Substitutions in a minibinder against a Knr4/Smi1-like protein

The target is a Knr4/Smi1-like domain-containing protein from Pseudomonadota. Its binding site spans helices, strands and loops, with aromatic side chains set among many acidic ones.

Target sequence: MQLQHTLTELTAIAAQHNPYFPASLQAGLSRADLQAKLDAAGFAHRPPQEWFALYGWHNGSVQLDKQPLDTPLFHYHCFLPVEAALAEWAWCMETNRHEPDFPVFEPRLLPVFEFEGEFYCVECGDTEQPRAPVWFDFHGAILCYDSLHAMLEAKLECHRTAGIYVRDAEGWEDCADEAACAAVLLKHNPCRAKELRDCAHP

The starting minibinder has 76 residues and meets the site mainly through its first helix, the following loop and a three-stranded sheet.

Starting sequence: GLSPDQRFLQEVQARKRRAANIGDLKLSDEETRRFVRALRRRFPDADVQVEETPLRYKVRVYKRGRRLFIFFYKKA

In silico complex, binder last:
């Protein structure tokens, strides 16, 4: 499935629960514009091609002036505009310098999806790769997904499979069938097998 | 070795790593009290704030007016 198709399907699902979400998406940016913003922020690492494709599709979502707060793409997490993502990255680098007893933030991790300081980040390297891993960067990075596309496909399959996700009484997405959710995650993201083995060892 | 509080903080991180939705967490009321105590001892200069809804806790850690991190999780 192409990345843009997966994004279109997830947008439709988000719109069922938050009708403001599609209108909250900002116009996509060209590769040249994205590179200029990376350079201006002092971000020296190379995002994967899928990151450029994602931000070429849309430049994140924003709170609309006359609408409710935050418009998450999935679960709690909002799709950050690149400017906000780089601001969060810069904040993390500043924290590394001034709070040495706080968990170290990884300079190569670029935030993409965010909830109040919980980030899903794409790994950026010395060279531009077609795809790169996604980490949950929260007090020690957790390897979560093989790529942005593999992350989004796992999310989409969980939404399309009856009984895996439910909305709870507070309106948040909740995993009603943890075994099925874990199976879909592993199906699309085999990197998780090592992480789960490491966590299961006492 | 690790103190009991340090081991509990490690267990909280292990629960987040094992979750089917990565980063999800569930703690009982007693575990939340223990978690907050452990956070205050680990970060003695930080302000640890707790908010509660019928289904969830939100635990925020601030240092010098800056939010360092948040734990948002369901009641067990």
């Amino acid at each position: 499935m192409q990345l843009q198709h997966t994004l279109t399907e997830l947008t439709a699902i988000a719109a069922q629960h938050n009708p403001y979400f599609p209108a909250s998406l900002q116009a996509g940016l060209s590769r040249a514009d994205l590179q200029a913003k990376l350079d201006a922020a002092g971000f020296a690492h190379r995002p994967p091609q899928e990151w450029f494709a994602l931000y070429g599709w849309h430049n994140g979502s924003v709170q609309l002036d006359k609408q409710p707060l935050d418009t998450p793409l999935f679960h709690y997490h909002c799709f950050l505009p690149v400017e906000a993502a780089l601001a969060e990255w810069a904040w993390c680098m500043e924290t590394n310098r001034h709070e040495p007893d706080f968990p170290v933030f990884e300079p190569r991790l670029l935030p993409v999806f965010e909830f109040e300081g919980e980030f899903y980040c794409v790994e950026c390297g010395d060279t531009e790769q077609p795809r790169a891993p996604v980490w949950f960067d929260f007090h020690g990075a957790i390897l979560c997904y093989d790529s942005l596309h593999a992350m989004l496909e796992a999310k989409l399959e969980c939404h399309r499979t009856a009984g895996i996700y439910v909305r709870d009484a507070e309106g948040w997405e909740d995993c009603a069938d943890e075994a099925a959710c874990a199976a879909v995650l592993l199906k699309h993201n085999p990197c998780r097998a090592k992480e789960l083995r490491d966590c299961a060892h006492p | 070795g690790l103190s009991p509080d340090q081991r509990f903080l490690q267990e909280v991180q292990a629960r987040k790593r094992r979750a089917a939705n990565i980063g999800d967490l569930k703690l009982s009321d007693e575990e939340t009290r223990r978690f907050v105590r452990a956070l205050r001892r680990r970060f003695p200069d930080a302000d640890v704030q707790v908010e509660e809804t019928p289904l969830r806790y939100k635990v925020r850690v601030y240092k010098r007016g800056r939010r360092l991190f948040i734990f948002f999780y369901k009641k067990a």

All structures and binding effects described here are computed predictions, and none is an experimental measurement. Each candidate is made from, and compared with, the template, meaning the best design so far. Substitutions always refer to the binder.

1. The substitution p.Asn21Glu ranks far lower than the starting design, which remains the template. In the loop after the first helix, binder Asn21 hydrogen bonds to target Tyr165. The glutamate variant cannot be placed reliably on the target, so its contacts are unknown. One plausible cause is that a negative charge is poorly tolerated at this position against so acidic a surface.

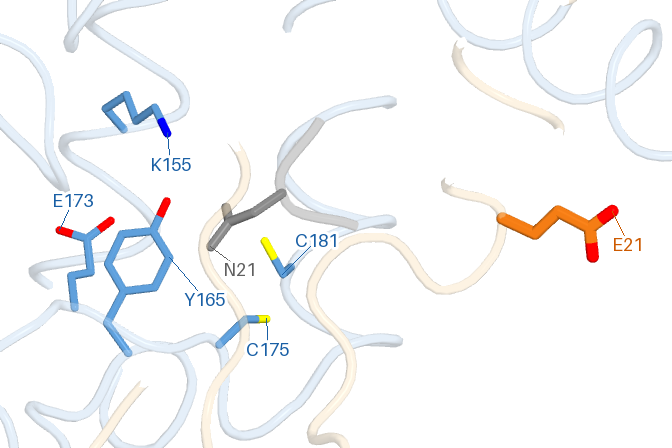
Close-up of p.Asn21Glu laid onto the earlier design's pose, with the old side chain gray, the new one orange and target residues, including Tyr165 and Glu173, blue. In every panel, a dashed line is a polar contact in that particular model; the text follows the consensus of the predictions, so the two can differ.

2. The pair p.Phe69Leu/p.Phe72His ranks about level with the template and is not kept. Both positions lie in the binder's third strand. Leu69 retains target His139 but loses the phenylalanine's contacts with Phe102 and Phe138, while His72 stays against target Phe115 and Trp172 and gives up Tyr76. Gains elsewhere, including a hydrogen bond from binder Arg66 to target Thr95, may offset the reduced aromatic packing.

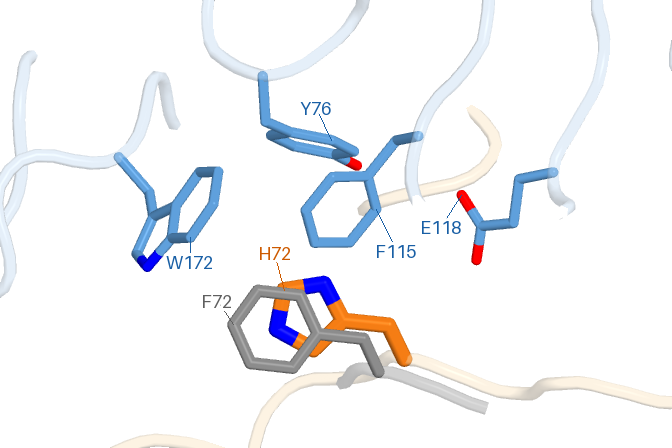
Close-up of p.Phe72His with target Tyr76, Phe115, Glu118 and Trp172.

3. With p.Asn21Gln/p.Ile22Gln, predicted binding is essentially unchanged, and the template stands. Binder Gln21 rests against target Cys144 in place of the hydrogen bond to Tyr165. Binder Ile22 contacts target Cys144, Leu185 and Arg192 and bonds through its backbone to Tyr120, whereas Gln22 only grazes the surface. Glutamine is close to glutamate in size, so its tolerance at position 21 points to charge as the problem in candidate 1.

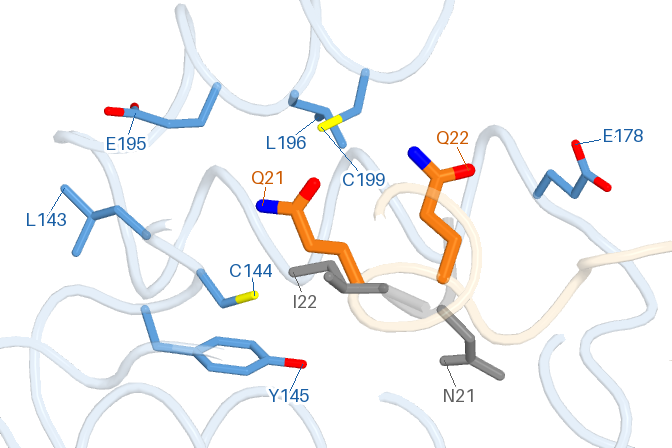
The p.Asn21Gln/p.Ile22Gln pair with target residues including Cys144, Glu178 and Leu196.

4. The substitution p.Asp24Trp is predicted to improve binding, and this candidate becomes the template. Binder Asp24, a loop residue, scarcely reaches target His75. Trp24 lies against target Tyr76, Trp172 and Asp174 and donates a hydrogen bond to the backbone of Glu173. The indole probably suits this spot because it offers both a broad face for aromatic neighbors and an NH for a backbone carbonyl. Removing a negative charge near an acidic stretch may also help.

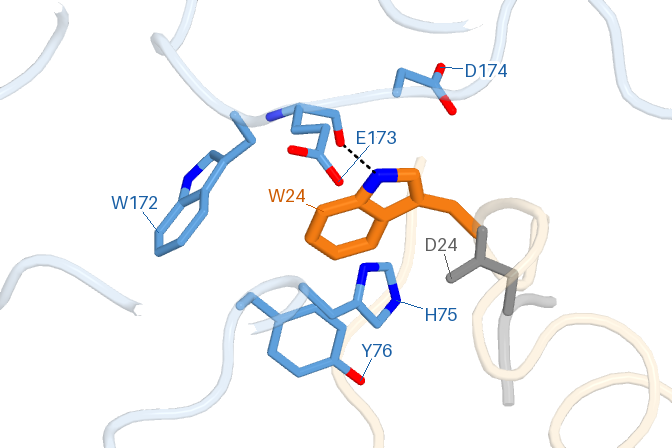
Close-up of p.Asp24Trp with target His75, Tyr76, Trp172, Glu173 and Asp174.

5. The calculation is indifferent to p.Asn21Ser, which is set aside. In the current template, binder Asn21 touches and hydrogen bonds to target Tyr145. The shorter serine makes only glancing contact with that residue and its surroundings, suggesting that the asparagine's hydrogen bond contributes little overall.

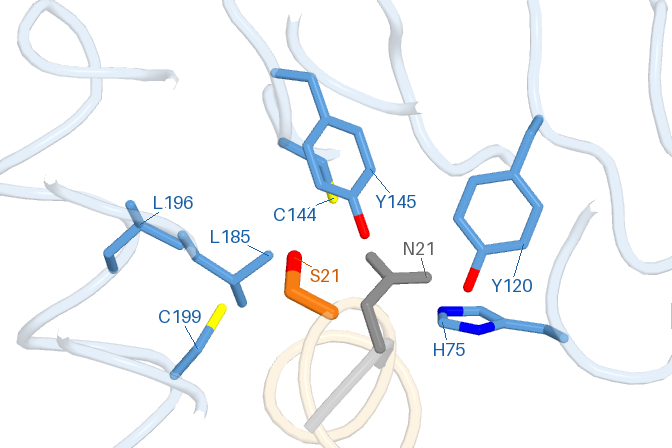
The p.Asn21Ser site with target residues including His75, Tyr120 and Tyr145.

6. Combining p.Ile70Phe/p.Lys74Arg leaves the ranking about the same, and the template is retained. In the third strand, Phe70 keeps the isoleucine's contact with target Glu116 and also reaches Phe115, while Arg74 reproduces the lysine's salt bridges to target Asp168 and Asp174. Binder Lys58 meanwhile loses its contact with Phe115 and its salt bridge to Glu116, so the new packing may simply replace what a neighbor supplied.

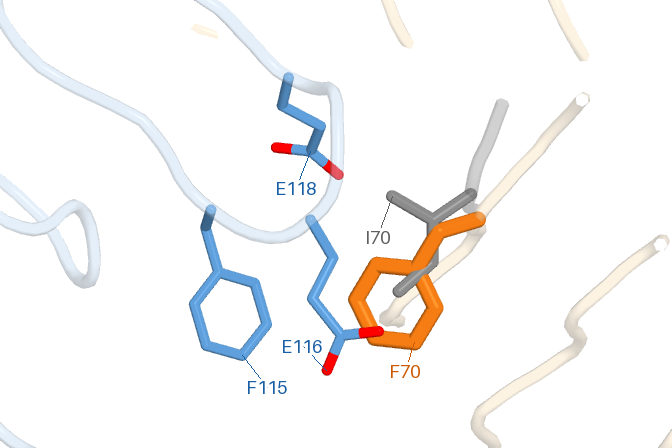
Close-up of p.Ile70Phe with target Phe115, Glu116 and Glu118.

7. The substitution p.Lys74Asp is predicted to impair binding and is dropped. Binder Lys74 pairs with target Asp168 and Asp174. Aspartate forfeits those salt bridges and puts a like charge beside Asp174, which probably accounts for the decline. A new salt bridge from binder Lys26 to target Asp174 appears insufficient to compensate.

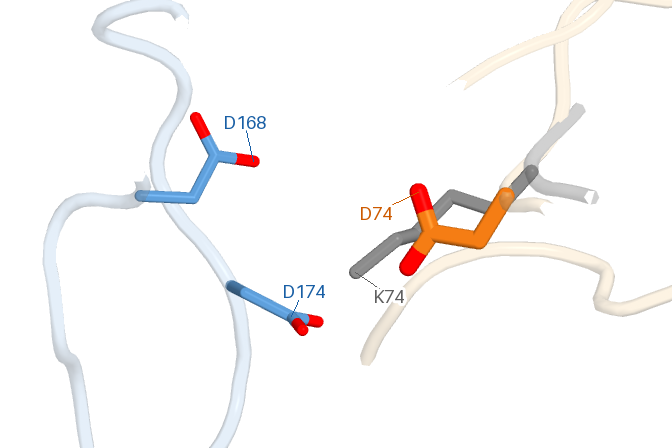
The p.Lys74Asp site with target Asp168 and Asp174.

8. The candidate p.Arg56Tyr/p.Ile70His ranks alongside the template and does not replace it. In the second strand, Tyr56 exchanges the arginine's salt bridges to target Asp168 and Glu170 for packing against both and a hydrogen bond to Asp168, while staying against Trp172. Binder His70 adds contact with target Phe115 and a hydrogen bond to Glu116. These interactions may balance the lost charge pairing, though the two effects cannot be separated.

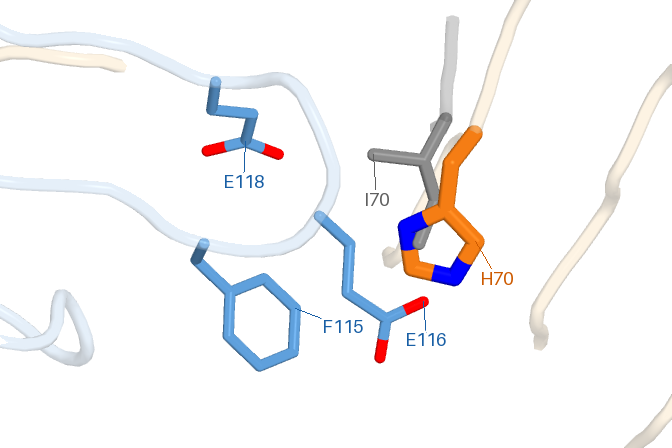
Close-up of p.Ile70His with target Phe115, Glu116 and Glu118.

9. Predicted binding hardly moves with p.Ile22Trp, so isoleucine stays. In the template, this loop residue lies against target Glu178, Cys181 and Cys199. Tryptophan keeps Cys181 and otherwise meets Ala182, Leu185 and Leu196. This helical part of the target seems able to accommodate a large ring without rewarding it.

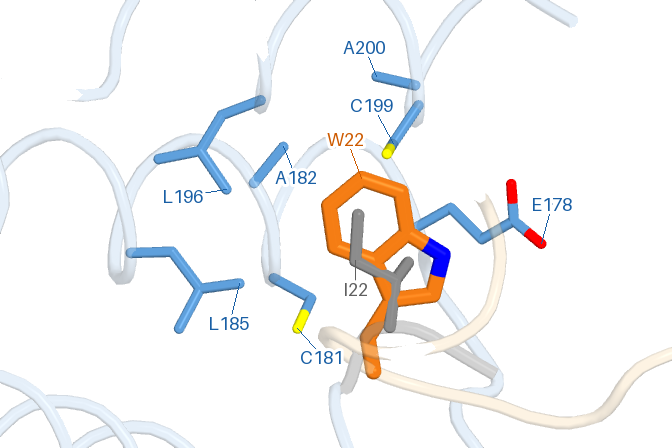
The p.Ile22Trp site with target residues including Cys181, Ala182, Leu185 and Leu196.

10. The substitution p.Gln13Asn is neither favored nor disfavored by the calculation and is not carried forward. Binder Gln13, in the first helix, only brushes target His139, and Asn13 is similarly marginal beside Phe138 and His139. Shortening an amide side chain that is hardly engaged presumably changes little.

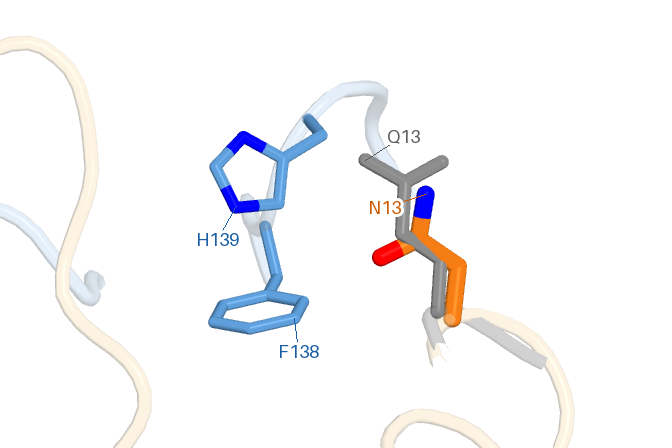
Close-up of p.Gln13Asn with target Phe138 and His139.

11. On its own, p.Lys74Arg ranks about the same as the template, which keeps its lysine. Either side chain forms salt bridges with target Asp168 and Asp174. Read with candidates 6 and 7, this suggests that positive charge matters more at binder position 74 than the shape of the group carrying it.

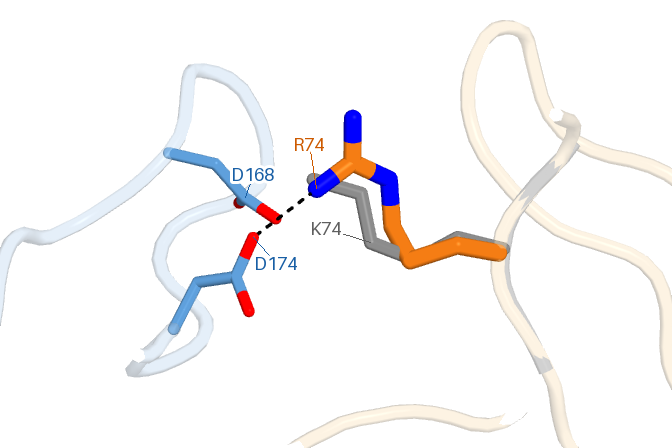
The p.Lys74Arg site with target Asp168 and Asp174.

12. The candidate p.Arg60Pro ranks higher and becomes the template. Binder Arg60, in the second strand, forms a salt bridge with target Glu116, whereas proline has no persistent contact with the target. Binder Arg67 also loses a hydrogen bond to the Glu116 backbone, and binder Leu68 parts from target Phe102. The contacts do not explain the gain, and proline is usually awkward in a strand because it lacks a backbone NH.

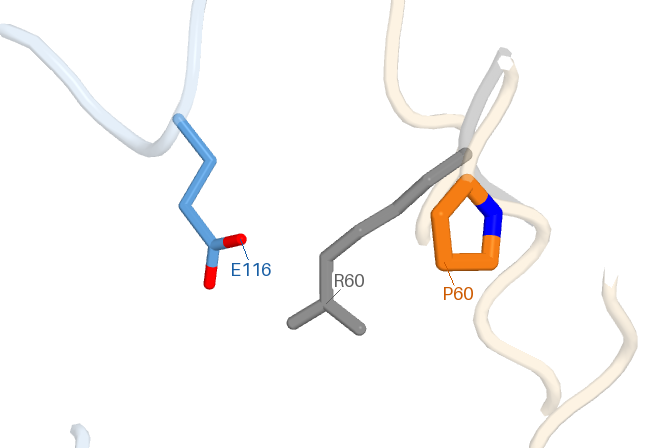
Close-up of p.Arg60Pro with target Glu116.

13. With p.Arg67Lys, the ranking holds steady and the template is unchanged. Binder Arg67, in the third strand, pairs with target Glu88 and leans against Glu116. Lysine makes its salt bridge with Glu116 instead, while binder Lys58 loses its own bridge to that residue. This acidic patch appears to permit alternative pairings of similar value.

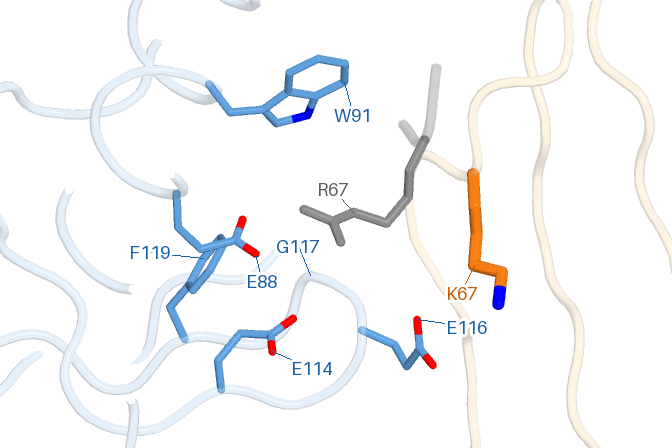
The p.Arg67Lys site with target residues including Glu88, Trp91, Glu114 and Glu116.

14. The pair p.Asn21Gly/p.Phe69Leu is favored by the calculation, and both substitutions enter the template. Gly21 gives up the asparagine's contacts with target Cys144, Tyr145, Leu196 and Cys199, but its backbone keeps a hydrogen bond to His75 and adds one to Tyr120. Nearby, binder Ala20 releases His75 and Tyr120, and the backbones of binder Arg17 and Arg18 engage target Arg192. Glycine's flexibility may let the loop settle differently. Binder Leu69 covers target Phe102, Phe138 and His139 as phenylalanine does. Neither substitution is tested alone, so the credit belongs to the pair.

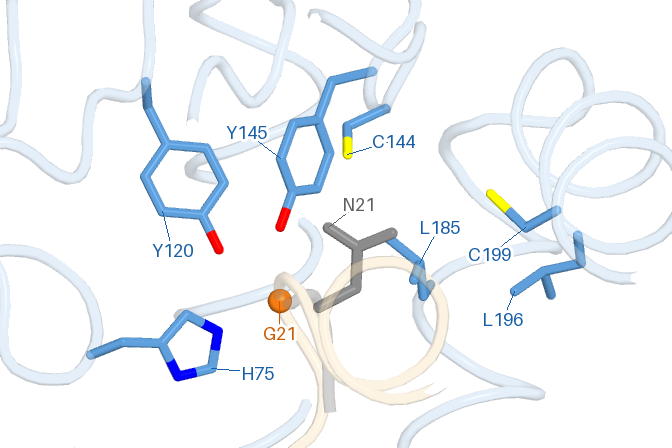
Close-up of p.Asn21Gly with target residues including His75, Tyr120 and Tyr145.

15. The combination p.Ala20Tyr/p.Ile22Tyr/p.Leu55Tyr is strongly disfavored by the calculation and is discarded. All three are loop positions. Tyr20 adds contact with target Tyr120, and Tyr22 reaches target Cys175 and Leu196. Tyr55 loses the leucine's contact with target Asp168 and its backbone hydrogen bond to Glu170, while binder Arg18 lets go of target Arg192 and Leu196. The added bulk may disturb how the loops sit, but no single tyrosine can be blamed.

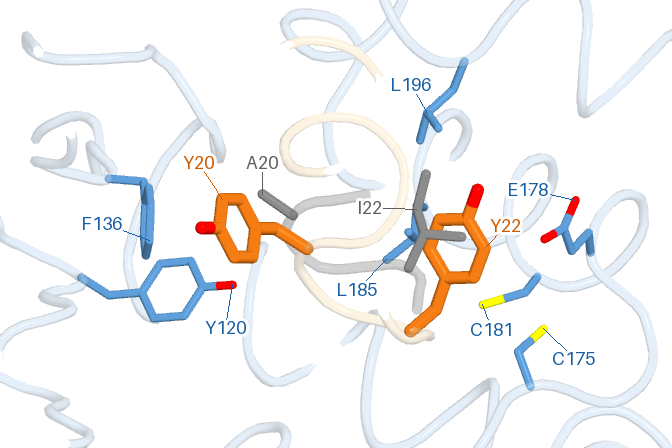
The p.Ala20Tyr and p.Ile22Tyr sites with target residues including Tyr120, Phe136, Cys175 and Leu185.

16. The substitution p.Gln13Ile is predicted to impair binding severely, and the template stays as it is. Here binder Gln13 hydrogen bonds to the backbone of target Phe138. Isoleucine's side chain cannot do so and only skims His139. The binder shifts on the target, and its Lys16 loses target Tyr76 and Phe136. The penalty may reflect this altered pose more than any general intolerance of isoleucine.

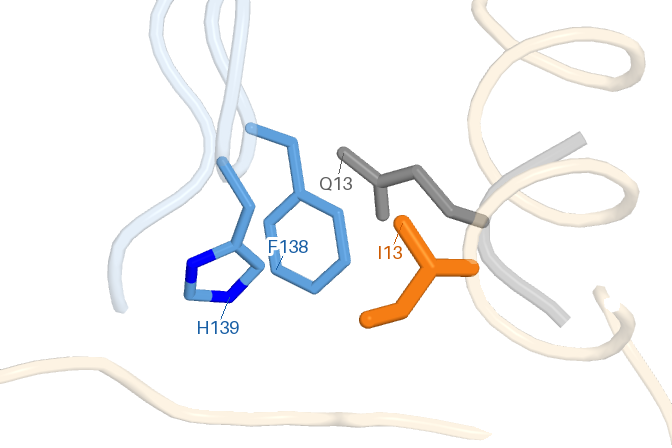
Close-up of p.Gln13Ile with target Phe138 and His139.

17. The combination p.Gln13Ile/p.Pro60Arg/p.Phe71Ile ranks higher and is adopted as the template. Binder Ile13 now nestles against target Phe102 and Phe138, replacing the glutamine's hydrogen bond with nonpolar contact. Arg60 restores the salt bridge to target Glu116, and Ile71, in the third strand, retains contact with target Phe138. Since binder positions 13 and 71 both meet Phe138, a smaller residue at 71 might make room for Ile13, although nothing isolates that effect. Set against candidates 12 and 16, the result shows how much a substitution's predicted value can depend on its companions.

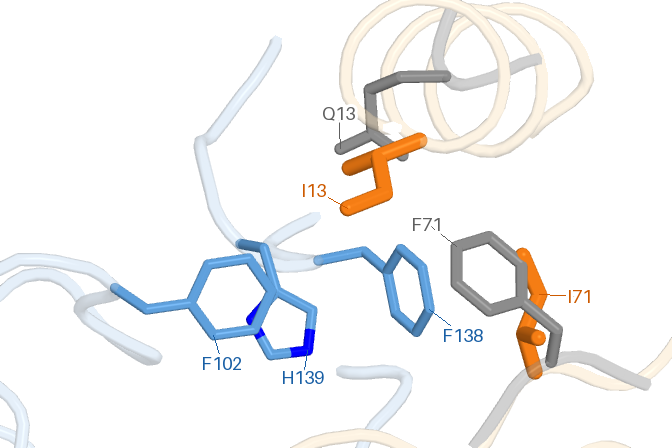
The p.Gln13Ile and p.Phe71Ile sites with target Phe102, Phe138 and His139.

18. The pair p.Leu55Lys/p.Leu69Trp ranks far lower and is not kept. Lys55 still touches target Glu170 but loses the leucine's backbone hydrogen bond to it, along with the contacts to Asp168 and Ala169, and forms no salt bridge in return. Trp69 loses target Phe102, and binder Leu68 no longer bonds through its backbone to target His139. Either a poorer loop fit or an oversized ring in the strand could be responsible.

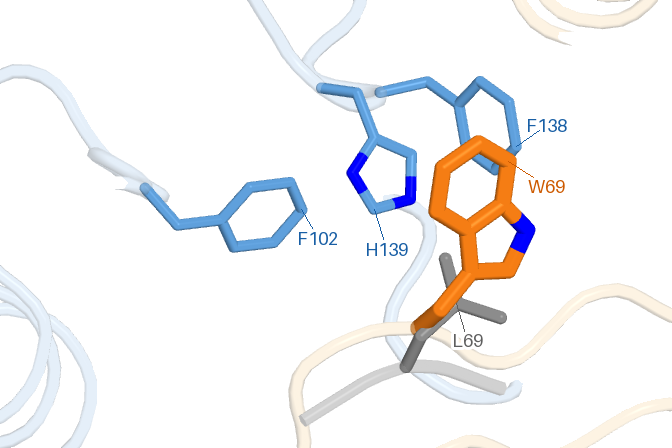
Close-up of p.Leu69Trp with target Phe102, Phe138 and His139.

The best design overall is candidate 17, which ranks far higher than the start and has a confidently predicted interface. It carries p.Gln13Ile/p.Asn21Gly/p.Asp24Trp/p.Phe69Leu/p.Phe71Ile, with position 60 back at its original arginine.

Final sequence: GLSPDQRFLQEVIARKRRAAGIGWLKLSDEETRRFVRALRRRFPDADVQVEETPLRYKVRVYKRGRRLLIIFYKKA

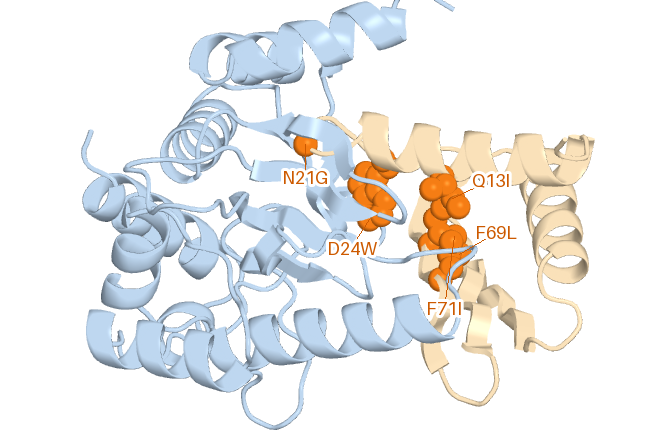
The whole final complex, with the target pale blue, the binder pale orange and side chains that differ from the start as orange spheres.

The predictions favor a binder that covers the target's aromatic patches and meets the surrounding acids with positive charge. Binder Trp24, against target Tyr76 and Trp172, is the single gain best explained by its contacts, and binder Phe72 adjoins it on target Phe115 and Trp172. Around target Phe102 and Phe138, the favored arrangement is a set of medium aliphatic side chains, binder Ile13, Leu69 and Ile71. These are best carried over together with Arg60, since Ile13 introduced alone is strongly disfavored.

Binder position 74 calls for lysine or arginine facing target Asp168 and Asp174. Binder Lys16, Arg56, Lys58, Arg60, Lys63 and Arg67 also form modeled salt bridges, though several appear dispensable. The loop after the first helix does well with small residues, Ala20 and Gly21, whose backbones bond to target Arg192 and Tyr120, while binder positions 22 and 70 tolerate varied side chains.

The predictions argue against acidic residues at binder positions 21 and 74 and against crowding the loops with several tyrosines at once. Keeping leucine at binder positions 55 and 69 is prudent: both candidates that replace Leu55, one of them also carrying Trp69, lose its backbone hydrogen bond to target Glu170 and rank far lower, although neither isolates the cause.